# Substitutions in a nanobody against a Bartonella raoultii glycosyl hydrolase

The target is a glycosyl hydrolase family 65 protein from Bartonella raoultii.

Target sequence: TGSAGWFYRAATQAILGINRQDDQLFLDPHLPSFWHECEVKMRFHDAVYTIKMKWGTENVLHVDGKKYAEIHTRIPLQKIGKHEIICILKSSKQKK

Starting nanobody, numbered sequentially along the chain: QVQLVESGGGLVQAGGSLRLSCAASGFTFPVWRMEWYRQAPGKEREGVASIYVDGHGTRYADSVKGRFTISRDNAKNTVYLQMNSLKPEDTAVYYCNVGTLKNPNSVTDYWGQGTQVTVSA

In silico complex, binder last:
């Protein structure tokens, strides 16, 4: 096996569908139904990305304030500054 | 062949202003990210400002917020750094960095040779 720390961190991000490869962040978002929301902080060079995932009425992605309808996508990363990604997943796909 | 040409550096008194330019040419891949960095003698290179190719998502290091402004001219593939209220601690070689998508899964960074900015007390 590889490094235990590496596998642990990779498995945690993979569960949420947040995978960084080089200067891109690949999103295939998955939020467990019993969580209302989650927040992940990710450092990338001199940047800090705060990635929030939560349930809502429609699928929508906000990247530093810019709105996108597709949440299964790749996001090119900046290497400087504080950034925010908000991924809203449509809750109507789940039964109560 | 890819070329990044920085210009606009020089000597300026504290409180003064300079405008740096970085002209990018020769790219065969999409440019999506343009950034400025600086390196003072004996220090590590640090990020200063970043902008996406479409002009959104401008971000700055805390030390320059409110004083520096990054912008770009989409038609000229040129990024600018307007530096106002300059301080002696802004003295450094300023470098342009451009990020490209070589293919869907690969990113390549290109660096300029730098331009010296010296701020005298």
């Amino acid at each position: 096996t590889g490094s235990a720390g590496w596998f642990y961190r990779a498995a945690t991000q993979a569960i949420l569908g947040i995978n960084r490869q080089d200067d891109q962040l690949f999103l295939d978002p998955h939020l467990p139904s019993f969580w209302h929301e989650c927040e992940v902080k990710m450092r990338f060079h001199d940047a800090v990305y705060t990635i929030k995932m939560k349930w809502g009425t429609e699928n929508v992605l906000h990247v530093d304030g810019k709105k996108y309808a597709e949440i299964h996508t790749r996001i090119p990363l900046q290497k400087i500054g504080k950034h925010e990604i908000i991924c809203i997943l449509k809750s109507s796909k789940q039964k109560k | 062949q890819v070329q990044l040409v920085e210009s606009g550096g020089g000597l300026v008194q504290a409180g003064g202003s300079l405008r740096l330019s970085c002209a990018a040419s020769g790219f065969t891949f999409p440019v999506w990210r343009m950034e400025w960095y600086r390196q003072a003698p004996g220090k590590e290179r640090e990020g200063v400002a970043s902008i996406y190719v479409d002009g959104h998502g401008t971000r700055y290091a805390d030390s320059v917020k409110g004083r520096f402004t990054i912008s770009r001219d989409n038609a000229k593939n040129t990024v600018y750094l307007q530096m106002n209220s300059l301080k002696p601690e802004d003295t450094a070689v300023y470098y342009c960095n451009v990020g490209t998508l070589k293919n869907p899964n690969s990113v390549t960074d290109y660096w300029g040779q730098g331009t010296q900015v010296t701020v005298s007390a």

All structures and effects on binding described here are computed predictions rather than measurements.

## Ser50Met and Val107Tyr

The Ser50Met and Val107Tyr changes are predicted to hurt binding severely. In the parent sequence, Ser50 in CDR2 hydrogen-bonds to target Gln78 and lies against it and target Ile80, while Val107 in CDR3 rests on target Asp23. Larger side chains may crowd either site, but the variant cannot be placed reliably and is dropped.

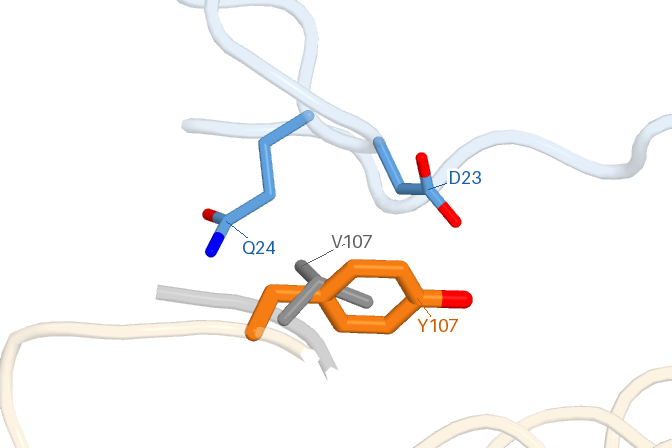
Val107Tyr overlaid on the parent pose near target Asp23 and Gln24, with the old side chain gray, the new orange and target residues blue. Throughout, dashed lines are the polar contacts of just the one model drawn; the discussion ignores those that don't recur across predictions.

## Ala49Ile and Ser50His

Provided Ala49Ile and Ser50His are present, the binder's hold is expected to loosen greatly. Framework Ala49 only grazes target Ile80, and histidine replaces the hydroxyl that bonds to target Gln78. Added bulk may be responsible, although no dependable pose emerges. The parent sequence stays.

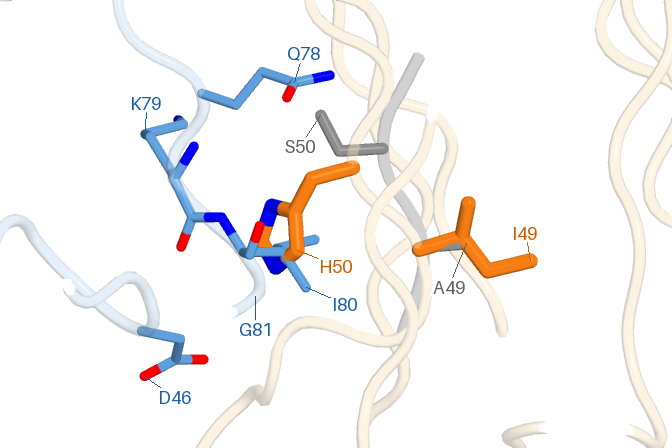
Ser50His and Ala49Ile overlaid on the parent pose near target Gln78, Lys79 and Ile80.

## Ser50Asn and Ser106Tyr

Applied to the parent sequence, Ser50Asn and Ser106Tyr strongly disfavor predicted binding and are discarded. Ser106 in CDR3 has no steady target partner, so suspicion falls on disturbing the Ser50 bond to target Gln78. With the variant's placement uncertain, the tyrosine cannot be cleared.

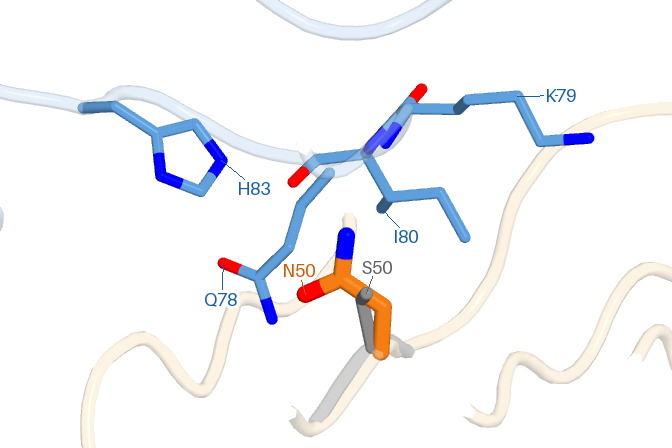
Ser50Asn overlaid on the parent pose near target Gln78, Ile80 and His83.

## Gly47Ala and Asn105Asp

The Gly47Ala and Asn105Asp changes hurt modelled binding badly, and neither is kept. Framework Gly47 bonds through its backbone to target Asp46, whereas Asn105 in CDR3 merely brushes target Asp22, Phe26 and Arg74. Even a methyl group might obstruct that backbone approach, but there is no trustworthy pose to confirm it.

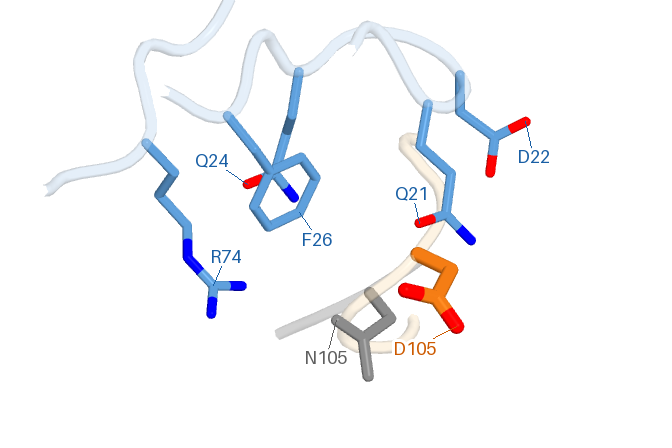
Asn105Asp overlaid on the parent pose near target Asp22, Phe26 and Arg74.

## Tyr52Leu and Val107Thr

With Tyr52Leu and Val107Thr present, the binder's hold is predicted to tighten, and this variant becomes the parent sequence. In CDR2, Leu52 still lies against target Gln78 but gives up the tyrosine's packing and hydrogen bond with target Pro76. Where Val107 simply rested on target Asp23, Thr107 bonds to that residue's backbone, uses its own backbone to bond to target Asp22, and contacts target Gln24.

Elsewhere, binder Arg33 gains packing against target Asp23, Ser50 loses packing against target Gln78, and Pro104 loses its bond to target Gln24. Threonine offers a hydroxyl in a valine-like shape, which plausibly suits this polar loop, although this variant alone cannot divide the credit.

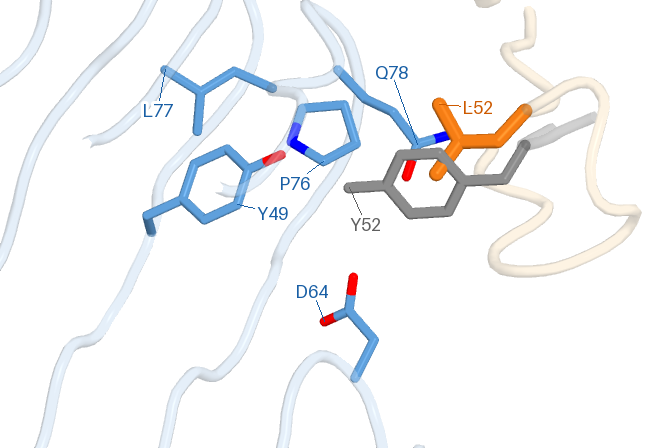
Tyr52Leu near target Pro76, Leu77 and Gln78.

## Pro104Leu and Ser106Lys

Introduced into CDR3, Pro104Leu and Ser106Lys are computed to disfavor binding and are dropped. Leu104 keeps a backbone bond to target Arg74 and adds one to target Gln24, while Lys106, like serine, hardly reaches target Asp22. The cost may lie at target Asp23, which loses its packing with binder Arg33 and its bond with Thr107.

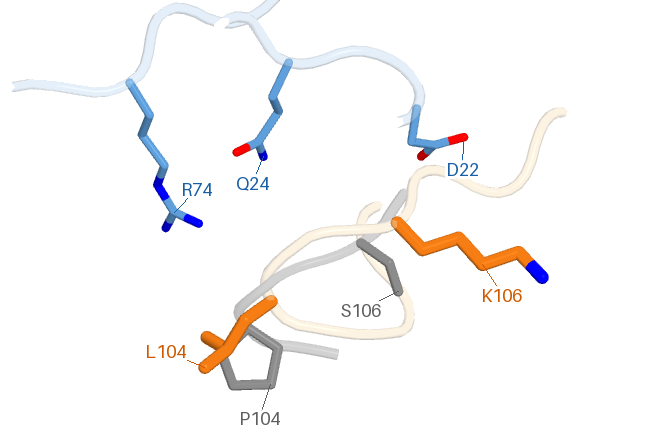
Pro104Leu and Ser106Lys near target Asp22, Gln24 and Arg74.

## Ser106Tyr and Thr107Val

The Ser106Tyr and Thr107Val changes are predicted to hurt binding greatly, so the parent sequence stands. Tyr106 finds no stable partner, and Val107 returns to resting on target Asp23 without the threonine's hydrogen bonds. This supports a role for Thr107, though the tyrosine may share the blame.

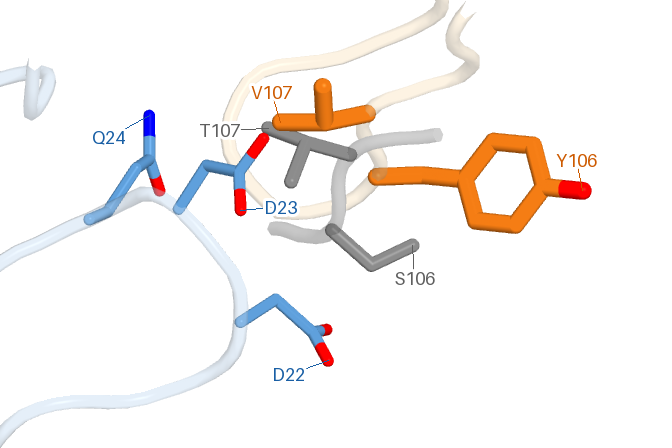
Thr107Val and Ser106Tyr near target Asp22, Asp23 and Gln24.

## Val48Asn and Asn105Asp

Provided Val48Asn and Asn105Asp are present, the binder's hold is expected to stay about the same. Framework position 48 skims target Ile80 either way. Asp105 loses the hydrogen bond that Asn105 now makes to target Arg74, while Ser50 regains packing against target Gln78. Neither substitution is kept, but this tolerance points to Gly47Ala as the likelier cause of the earlier loss.

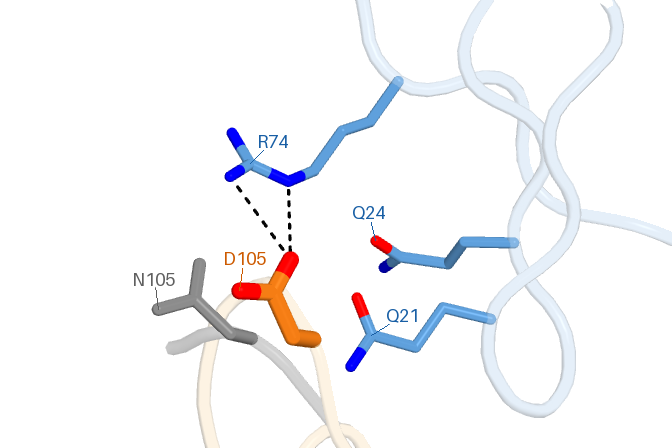
Asn105Asp near target Gln21, Gln24 and Arg74.

## Ser50Asp and Asn105His

Applied to the parent sequence, Ser50Asp and Asn105His sharply disfavor predicted binding and are rejected. They replace the hydrogen-bond partners of target Gln78 and Arg74, and no convincing complex results. Burying a carboxylate beside hydrophobic target Ile80 is one plausible penalty.

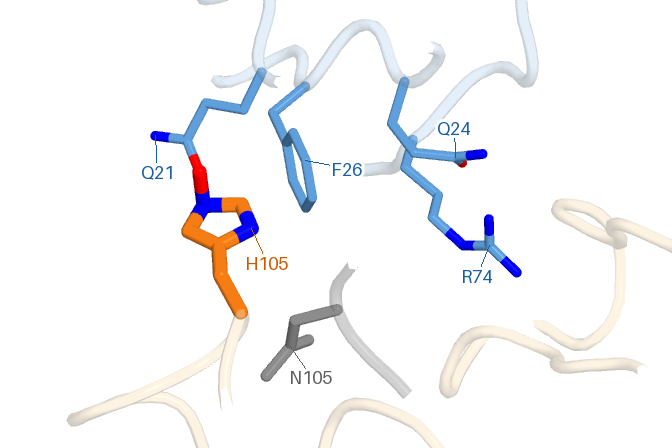
Asn105His near target Gln24, Phe26 and Arg74.

## Gly47Leu and Asp109Asn

The Gly47Leu and Asp109Asn changes hurt computed binding severely and are discarded. Leucine adds bulk where the binder's backbone meets target Asp46, and asparagine removes the CDR3 charge that pairs with target Lys79. The pose is unresolved, but the result fits a need for glycine at position 47.

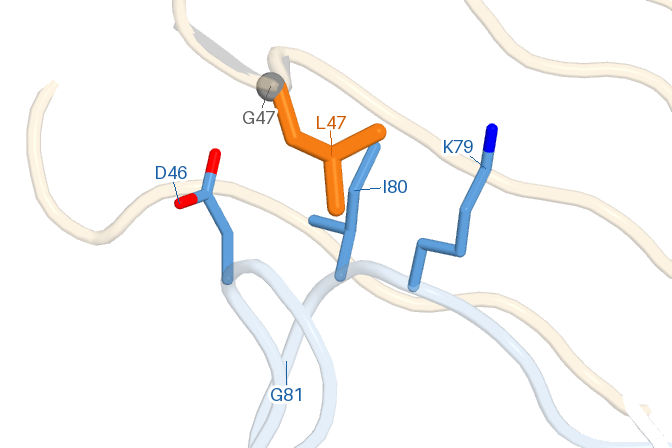
Gly47Leu overlaid on the parent pose near target Asp46 and Ile80.

## Asp54Asn and Thr107Arg

With Asp54Asn and Thr107Arg present, the binder's hold is predicted to loosen greatly, and the parent sequence remains. In CDR2, Asn54 forfeits the salt bridge to target Lys66. Arg107 gains one to target Asp23 but lacks the threonine's bonds with the target backbone. The new charge pair apparently cannot repay these losses.

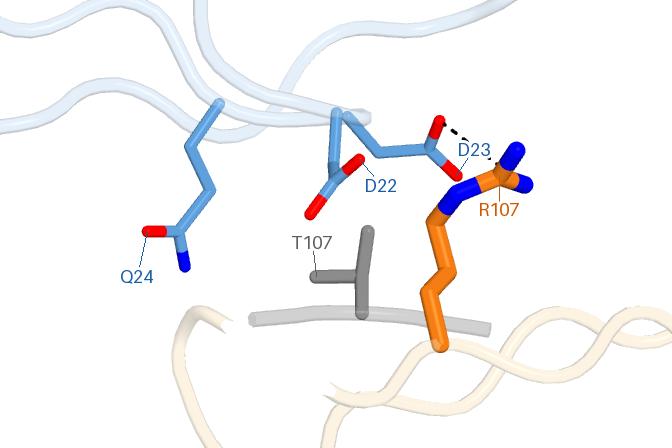
Thr107Arg near target Asp22, Asp23 and Gln24.

## Ser106Lys and Thr107His

In the parent sequence, Ser106Lys and Thr107His are expected to disfavor binding, and both are dropped. Lys106 stays at the fringe of target Asp22, and His107 leans on target Asp23 without the threonine's hydrogen bonds, again suggesting that they matter. Binder His56 also loses its packing against target Lys66.

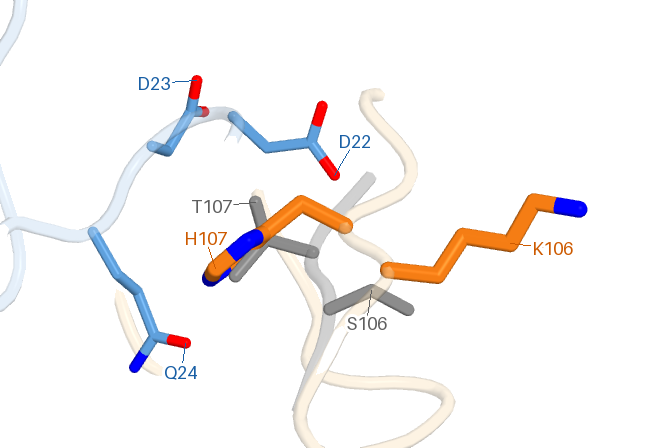
Thr107His and Ser106Lys near target Asp22, Asp23 and Gln24.

## Ile51Met and Asp109Gln

The Ile51Met and Asp109Gln changes are roughly neutral for predicted binding and are not adopted. Position 51 in CDR2 scarcely meets target Gln78 in either form. Gln109 trades the salt bridge with target Lys79 for a hydrogen bond, perhaps compensated by relief of repulsion from target Asp23. Binder Tyr37 also gains contacts with target Lys79, as does Arg59 with target Gly81.

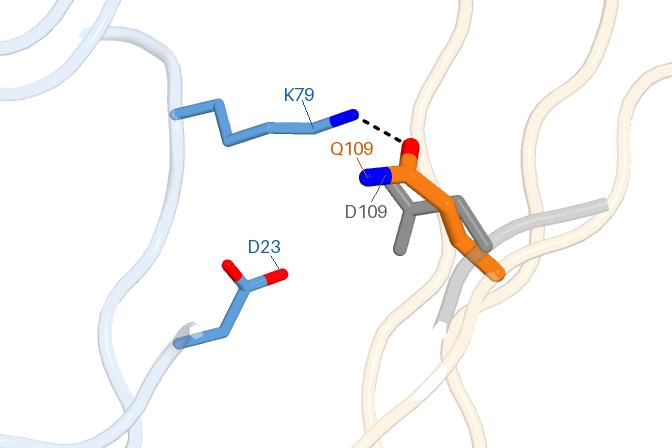
Asp109Gln near target Asp23 and Lys79.

## Ile51Val and Asn97Gly

Provided Ile51Val and Asn97Gly are present, the modelled hold loosens greatly, so neither is kept. Val51 remains peripheral, but Gly97 in CDR3 loses the asparagine's hydrogen bond to target Lys79, and a salt bridge from binder Glu35 to that lysine also disappears. Depriving the lysine of partners probably outweighs the renewed packing of Ser50 against target Gln78.

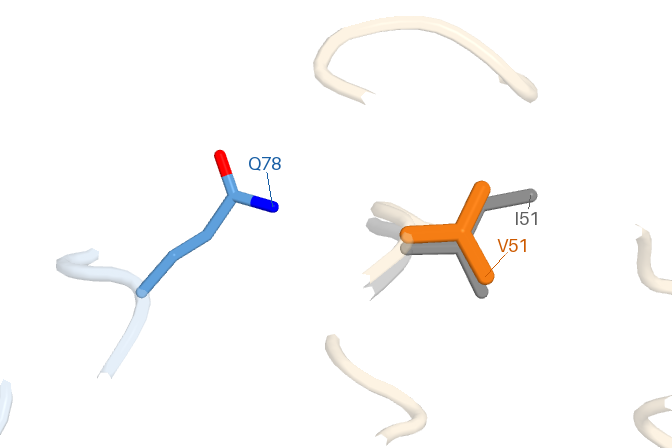
Ile51Val near target Gln78.

## Asn97Pro and Thr107Ile

Applied to the parent sequence, Asn97Pro and Thr107Ile strongly disfavor computed binding and are rejected. They remove polar side chains serving target Lys79 and Asp23, and proline may also distort the base of CDR3. Without a reliable pose, these explanations remain tentative.

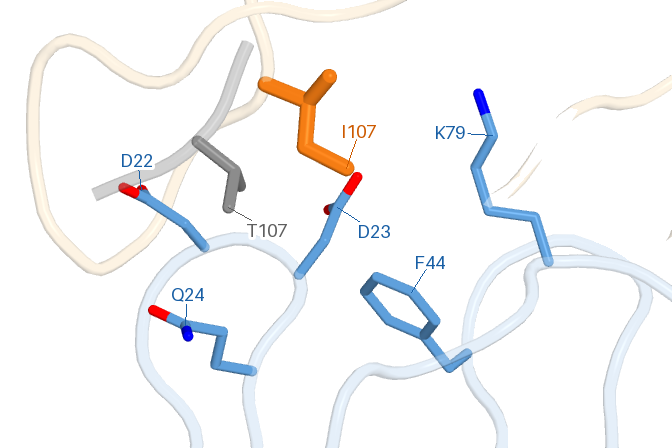
Thr107Ile overlaid on the parent pose near target Asp22, Asp23 and Gln24.

## Val48Leu and Ser50Thr

The Val48Leu and Ser50Thr changes are predicted to help binding, and both are carried forward. Leu48, like valine, only grazes target Ile80. Thr50 preserves the serine's hydrogen bond to target Gln78 and contact with target Ile80, while adding packing against Gln78. Its methyl group may fill spare room without sacrificing the hydroxyl, although a contribution from Leu48 cannot be excluded.

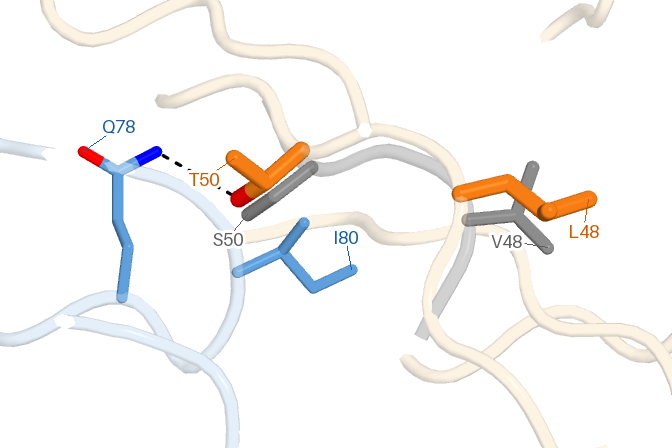
Ser50Thr and Val48Leu near target Gln78 and Ile80.

## Val48Leu, Ser50Thr, Tyr52Leu and Val107Thr together

The best design carries these four substitutions. It is predicted to bind far better than the starting nanobody, with moderate confidence in the modelled interface.

Final sequence: QVQLVESGGGLVQAGGSLRLSCAASGFTFPVWRMEWYRQAPGKEREGLATILVDGHGTRYADSVKGRFTISRDNAKNTVYLQMNSLKPEDTAVYYCNVGTLKNPNSTTDYWGQGTQVTVSA

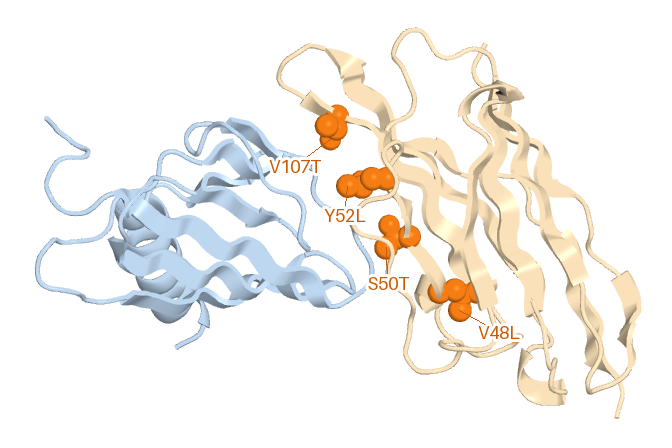
The final complex, with the target pale blue, the binder pale orange and the substituted side chains as orange spheres.

The predictions favor a binder that engages two target stretches, Asp22 to Gln24 and Pro76 to Ile80, each with a small hydroxyl-bearing residue: threonine at binder positions 107 and 50, respectively. Binder Trp32 and Arg33 span both stretches, and Arg59 pairs with target Asp64, though these positions are untested. Leucine appears sufficient for packing at position 52. Target Lys79 seems to need polar partners in binder Glu35, Asn97 and either aspartate or glutamine at 109, while Gly47 and the acidic Asp54 appear worth preserving.

The predictions disfavor variants with a side chain at binder position 47, methionine, histidine, asparagine or aspartate at 50, glycine or proline at 97, or a bulky or nonpolar residue at 107. Peripheral positions 48, 51 and 105 tolerate some change. Because every variant carries two substitutions, each of these preferences remains an inference.